A binder for this site has to cover exposed aromatic rings while also satisfying the polar groups around them: hydroxyls, open stretches of backbone and charged side chains, all of which are costly to take out of water without a partner. The site belongs to a YchJ family protein from Corallincola, and the sequence shown may be a single domain of it.

Target sequence: MDNTSVSCPCGSSNAYSECCGVYHCGQALAPTCEALMRSRFCAFVKHDGNYLYATHHPDFRGTDTAADFVASARETQWLRLQVLASQGGALDNDGWVRFKAWFMQQGKVYVHEEHSQFTRLEQRWVYTQGDFAPAAVVNMGRNDPCLCGSGKKFKKCCG

The starting design is a minibinder of 64 residues in four helices, with most of its contacts made by the first helix.

Starting sequence: DEEIEEQVIKLKPLEDFMGLDGLEKFLDKLSKDPEESSKWFDKKHISEVIERVREWIRRLRRRR

A model of the two together, with the target as the first chain:
Amino acid sequence: MDNTSVSCPCGSSNAYSECCGVYHCGQALAPTCEALMRSRFCAFVKHDGNYLYATHHPDFRGTDTAADFVASARETQWLRLQVLASQGGALDNDGWVRFKAWFMQQGKVYVHEEHSQFTRLEQRWVYTQGDFAPAAVVNMGRNDPCLCGSGKKFKKCCG
Amino acid sequence: DEEIEEQVIKLKPLEDFMGLDGLEKFLDKLSKDPEESSKWFDKKHISEVIERVREWIRRLRRRR
């Protein structure tokens, strides 16, 4: 029953190698801002700070470095993404995504909600900035199904 | 102190998604808007949470 591969963490139900992995390895550029956003979430899950750096608009990074993104990403365990709405397709130059993302810090689960803005820089979508509400605490039971979708109990997986 | 730590954790997604520069700019905005900052933190802890996160950012930048 447990399969240690392959579902994309972005929640698309596709295999990672055929979904966000295509963008992470450079085989293709994300064609929509939602695809970019999903690929950045997967990069958070996989702690791929170089991808996060490369897909953040340079004018919004200030003096941040790729190493800063790597270090920050490693401190947070991201569990699940739920895209609520989006706009910004293959022919658009600006877009947005509204989403919820669950993360764990110090043994507690939180949910972050953001309205993220994206733009096309040359030929590629990049993240610019977002509007946020404060993350809320989520009460997880130890025996609840894990948010990551593994099929394991929370305590035996991400807990 | 744990109350302050929990409030600081609520800013962690901003650090991750927007980076240190984006987080710092957000904190500057909050520090100038008491009504907005009260949506994020307990009023009695607002200044301390903001300054703790600012010092964290300064510390990380000095390590570069």

All effects on binding described here, like the structures behind them, are computed predictions and not laboratory measurements. Each variant is made from, and compared with, the best design up to that point, called the parent.

What happens when P13Y puts a tyrosine in the binder's first helix?

The mutation is predicted to improve binding. Pro13 rests against the target's Trp78, Phe103 and His112. Tyr13 keeps these neighbours, reaches Ala135 and adds a hydrogen bond to His112. A ring with a polar tip seems well suited to this aromatic patch, and removing proline may also steady the helix. P13Y is carried forward.

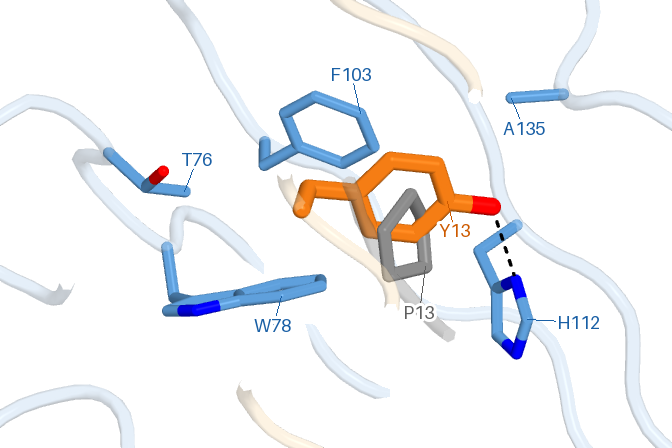
P13Y, with the old side chain in gray, the new one in orange, and target residues including Trp78, Phe103 and His112 in blue. In every panel, a dashed line is a polar contact in that particular model; the description keeps to bonds found in a majority of the models.

How do I9E and K10Y, about a turn earlier in that helix, fare together?

Predicted affinity falls sharply, and the parent stays. In the parent, Ile9 lies against the target's Gln105, Gln106 and Tyr110, while Lys10 touches target Tyr110 and hydrogen bonds to the backbone of Ala135. The variant cannot be placed reliably on the target, so its contacts are unknown. Burying a carboxylate or losing the lysine's bond could each be costly.

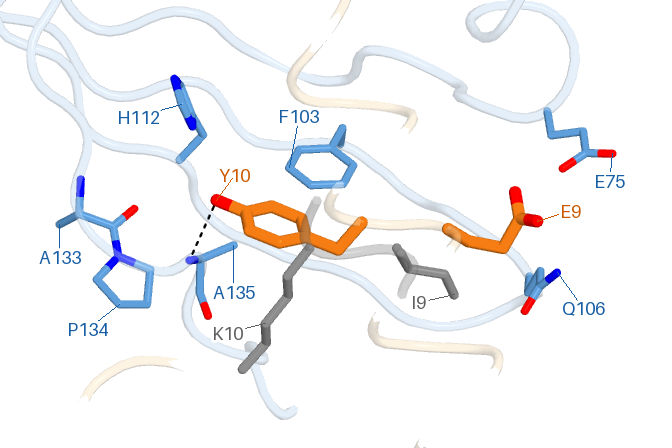
I9E and K10Y, with target Phe103, Gln106 and Ala135.

What does R64Y do at the binder's C terminus?

It leaves predicted affinity about level and is not kept. The binder's Arg64 forms a salt bridge with target Asp68 and a hydrogen bond to the backbone of Thr63, whereas tyrosine finds no lasting contact. Those bonds apparently add little, as is common for polar contacts at an exposed chain end.

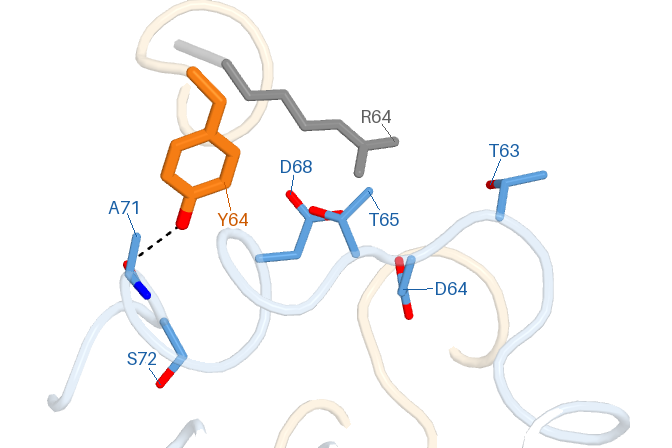
R64Y, with target Thr63, Asp64 and Asp68.

What comes of pairing I9V with F26H in the second helix?

Predicted binding hardly changes, so the parent stands. Val9 still meets the target's Gln105 and Tyr110 but no longer reaches Gln106, and His26 gives up the contact that Phe26 makes with target Phe132. Elsewhere, the binder's Asp21 gains hydrogen bonds to target Thr63. Either the lost contacts are minor or this gain offsets them.

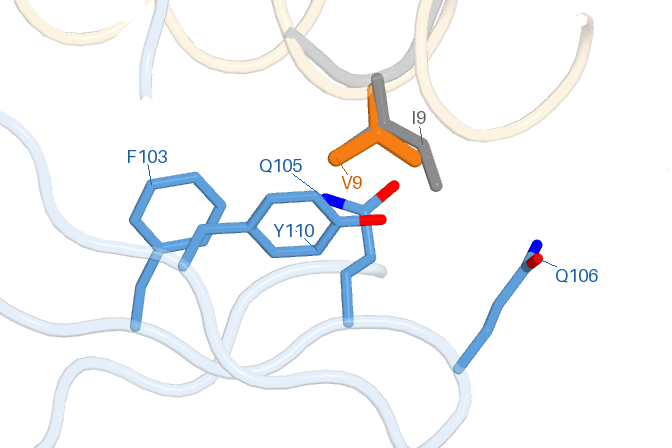
I9V, with target Gln105, Gln106 and Tyr110.

What if Y13W in the first helix is combined with R64K at the terminus?

The pair is predicted to impair binding severely and is dropped. No dependable bound arrangement emerges to compare with the parent, where Tyr13 bonds to target His112 and Arg64 pairs with target Asp68. Since position 64 has already tolerated a less conservative change, the bulky tryptophan is the likelier cause, although this variant does not separate the two.

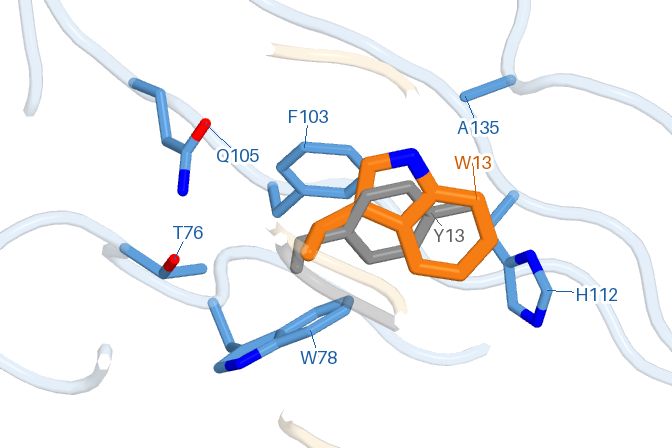
Y13W, with target Trp78, Phe103 and His112.

How does the binder respond to the smaller side chains of K10A and F26L?

Its predicted affinity falls, and neither mutation is kept. Ala10 only grazes the target's Pro134 and Ala135, losing the lysine's packing against Tyr110 and its bond to the Ala135 backbone. Leu26 loses touch with target Phe132. That contact also disappears with His26 at no evident cost, which suggests, without proving, that Lys10 is the greater loss.

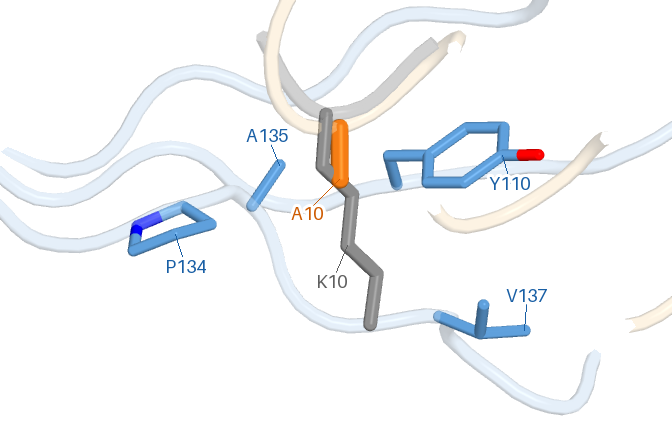
K10A, with target Tyr110, Pro134 and Ala135.

What is the effect of removing a charge early in the first helix with E6Q?

Binding is predicted to stay much the same, and the parent keeps Glu6. Glutamine gives up the salt bridge to the target's Lys108 but still lies against Tyr110. An exposed ion pair competes with water, which may be why a neutral side chain of similar shape serves equally well.

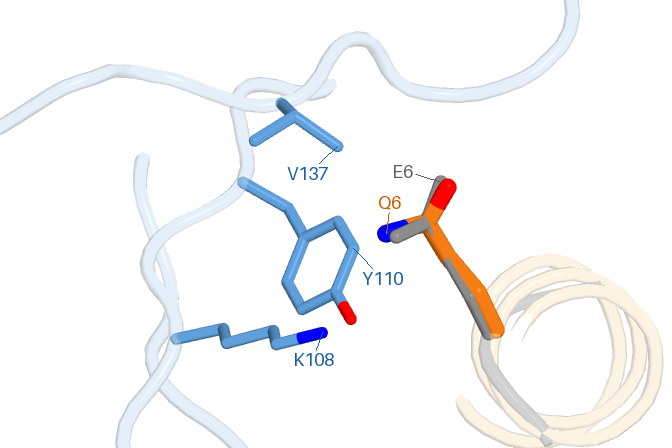
E6Q, with target Lys108, Tyr110 and Val137.

What does I9V do on its own?

Predicted affinity is essentially unchanged, so Ile9 remains. The shorter valine again holds on to the target's Gln105 and Tyr110 and lets go of Gln106, and the binder's Glu5 also loses its hydrogen bond to Gln106. Contact with that target loop residue therefore appears dispensable.

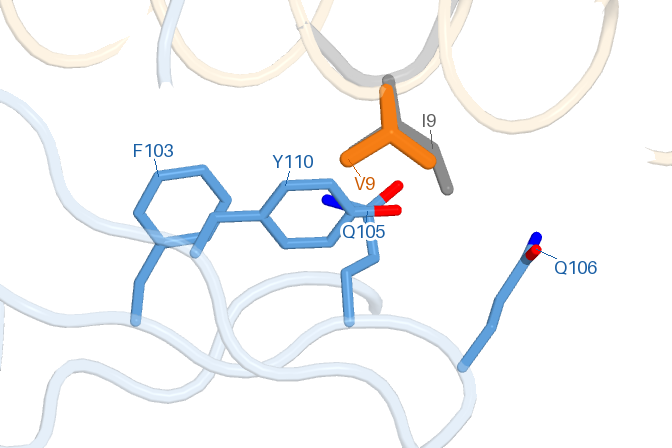
I9V, with target Phe103, Gln105, Gln106 and Tyr110.

What happens when D16Q trades an acid for a longer amide late in the first helix?

Predicted affinity rises substantially. Asp16 sits against the target's Phe44 and hydrogen bonds to Trp78. Gln16 preserves these contacts and adds bonds to target Ser72 and Thr76. Glutamine reaches farther, can donate as well as accept hydrogen bonds, and brings no charge to bury beside aromatic rings, all plausible reasons for the gain. This variant becomes the parent.

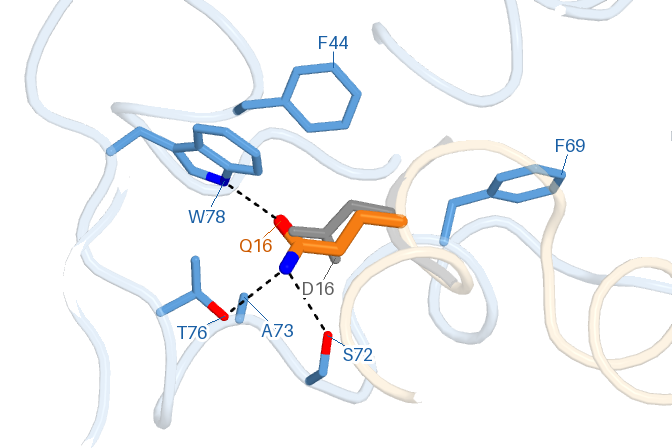
D16Q, with target Phe44, Ser72, Thr76 and Trp78.

How does K39F in the third helix fare?

It makes no clear difference to predicted binding and is left behind. Lys39 only brushes the target's Pro134, while Phe39 settles against Ala133 and Pro134. Meanwhile the binder's Phe17 loses contact with target Phe132. The added packing may be too peripheral to matter, or may be cancelled by that loss.

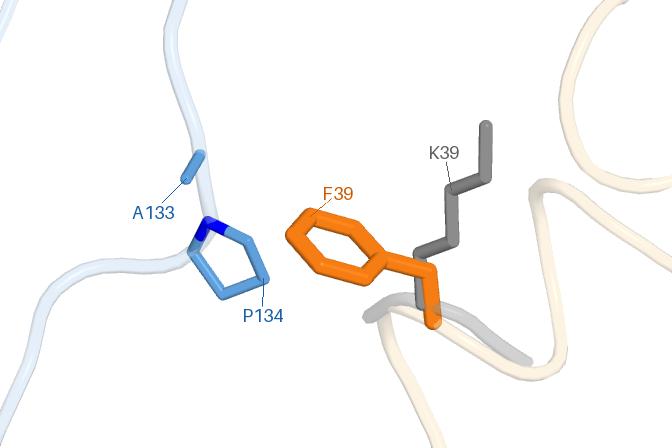
K39F, with target Ala133 and Pro134.

What follows when E6W brings a large ring to the first helix?

This mutation is predicted to impair binding, and Glu6 stays. Tryptophan leans on the target's Lys108 where glutamate forms a salt bridge. Because E6Q gives up the same bridge harmlessly in an earlier parent, lost charge alone is a poor explanation. A bulky, hydrophobic ring may simply fit this polar edge badly.

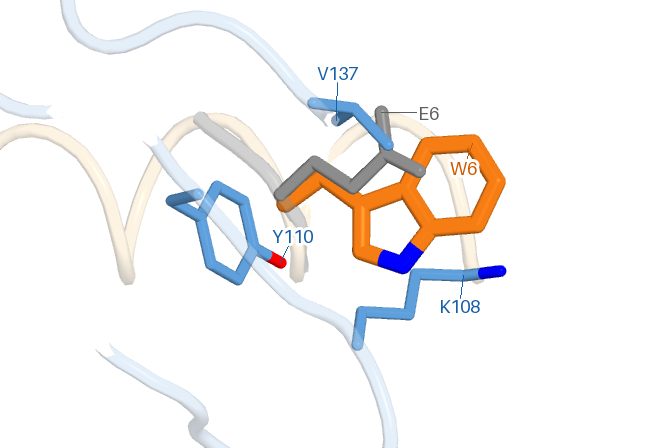
E6W, with target Lys108, Tyr110 and Val137.

What does Y13W do when it is the only mutation?

Predicted affinity falls steeply, so the parent retains Tyr13. Tryptophan touches the same target residues, Trp78, Phe103, His112 and Ala135, but lacks the hydrogen bond to His112. The position seems to need tyrosine's particular shape and hydroxyl more than extra aromatic surface. This also supports Y13W as the main liability in its earlier pairing with R64K.

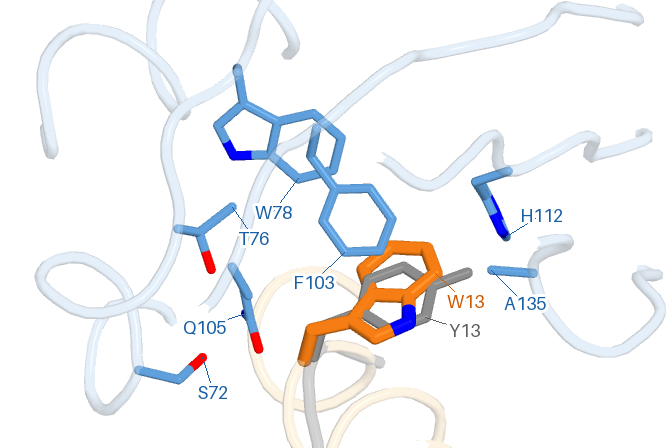
Y13W, with target Trp78, Phe103, His112 and Ala135.

What is the result of W56T in the fourth helix?

The change is predicted to impair binding and is not adopted. Trp56 covers the target's Ala71 and Ser72, whereas the short threonine makes no consistent contact. The binder's Glu15 also loses its hydrogen bonds to the backbone of target Val70 and Ala71. The large ring may both pack against this loop and support the polar contacts beside it.

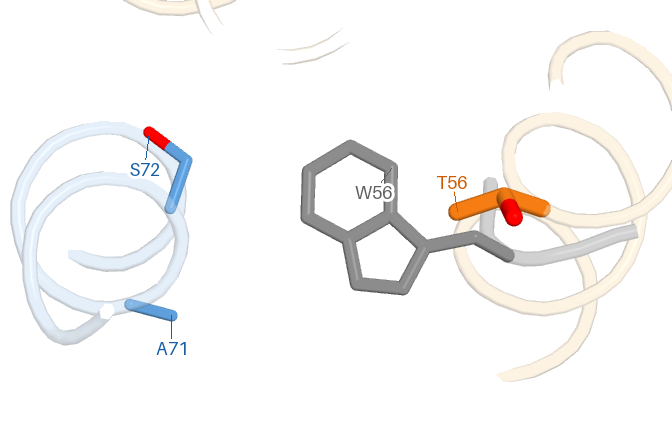
W56T, with target Ala71 and Ser72.

How do L20F and D21H, at the start of the second helix, affect the design?

Together they are predicted to improve binding, and both pass into the parent. Phe20 keeps leucine's backbone bond to the target's Asp64 and its packing against Asp68, and it adds contact with Ala71 and a bond between its own backbone and that of Asp68. His21 gives up aspartate's hydrogen bonds to target Thr63, but lies against Arg61 and Gly62 and removes a negative charge from beside Asp64. Fuller packing and reduced repulsion could both contribute, and neither mutation is tested alone.

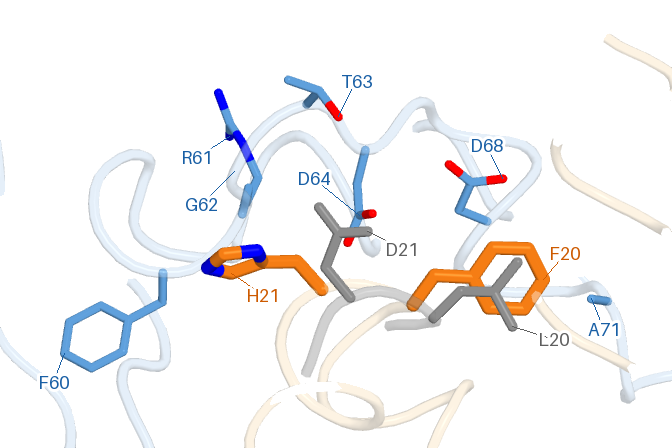
L20F and D21H, with target Arg61, Gly62, Asp64, Asp68 and Ala71.

What about G22A in the second helix together with L60I in the fourth?

Predicted affinity holds roughly steady, and the parent is unchanged. Before and after, binder position 22 only skims the target's Phe60, and binder position 60 only skims its Ala71. Modest changes at the fringe of the interface probably have little to act on.

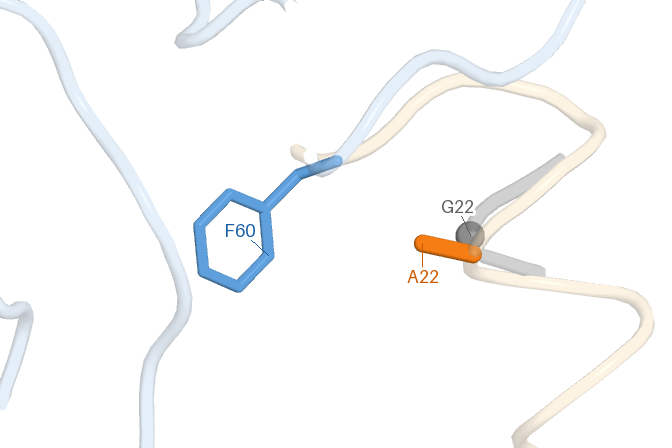
G22A, with target Phe60.

What happens when I9L in the first helix accompanies F20E in the second?

There is a large fall in predicted affinity, and the pair is discarded. Leu9 meets the same target residues as isoleucine. Glu20 keeps the backbone bond to target Asp64, but loses contact with Ala71 and places a negative charge near both Asp64 and Asp68. The binder's Glu15 also loses contacts with target Asp68 and Phe69. Repulsion at position 20 is the most plausible cause, though a share for I9L cannot be excluded.

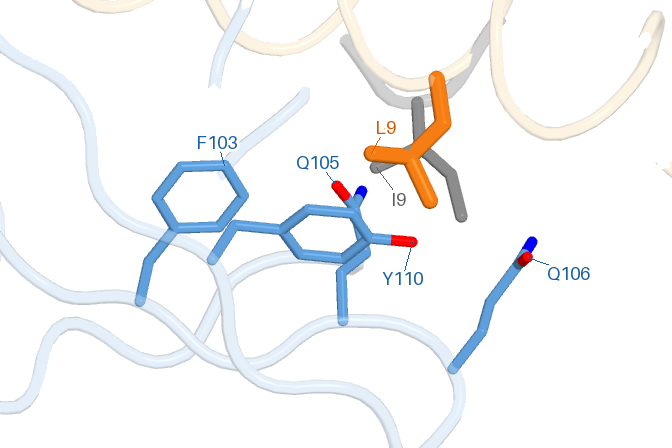
I9L, with target Gln105, Gln106 and Tyr110.

What do L14I and F17D do together in the first helix?

They are predicted to impair binding greatly, and the parent is retained. In the parent, Leu14 rests on target Phe132, while Phe17 nestles among the target's Phe44, Trp78, Phe99 and His112 and bonds through its backbone to Arg40. The variant's position on the target is too uncertain to assign contacts. A carboxylate in that aromatic pocket is probably the larger problem, but the branching of isoleucine could also disturb the helix.

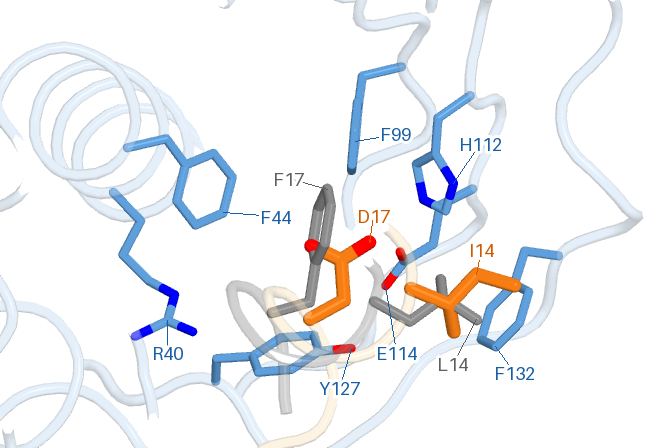
L14I and F17D laid onto the parent's pose, with target Phe44, Phe99, His112 and Phe132.

The best design overall carries P13Y, D16Q, L20F and D21H. Its predicted affinity is far above that of the starting design, and its interface is modelled with confidence.

Final sequence: DEEIEEQVIKLKYLEQFMGFHGLEKFLDKLSKDPEESSKWFDKKHISEVIERVREWIRRLRRRR

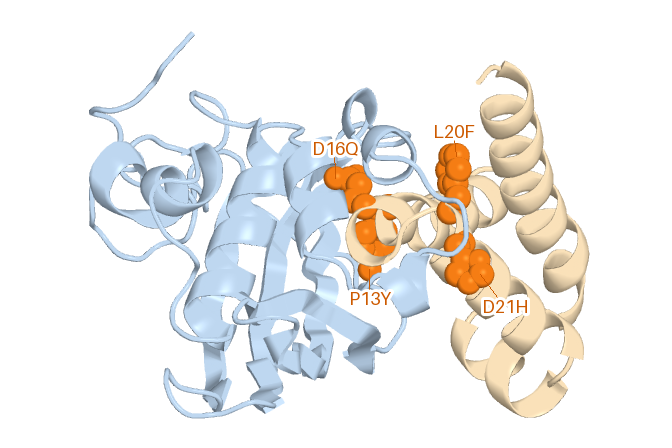
The whole final complex, with the target in pale blue, the binder in pale orange and the side chains that differ from the start as orange spheres.

What, then, does this target want from a binder?

The predictions favor a first helix that combines aromatic packing with well-placed hydrogen bonds. The clearest cases are Tyr13, bonded to target His112, and the neutral Gln16, bonded to target Ser72, Thr76 and Trp78. A large ring at binder position 56, covering target Ala71 and Ser72, is also favored. Paired mutations suggest, less directly, keeping Phe17 in the aromatic pocket with Leu14 nearby, Lys10 against the target backbone, and Phe20 and His21 beside the target's acidic Asp64 and Asp68.

There appears to be more freedom at binder positions 22, 26, 39, 60 and 64, while position 9 accepts isoleucine or valine and position 6 glutamate or glutamine. The predictions disfavor tryptophan at 6 or 13 and a small side chain such as threonine at 56. They also argue against acids facing the target's rings or carboxylates, directly at position 16 and by inference at 17, 20 and 21.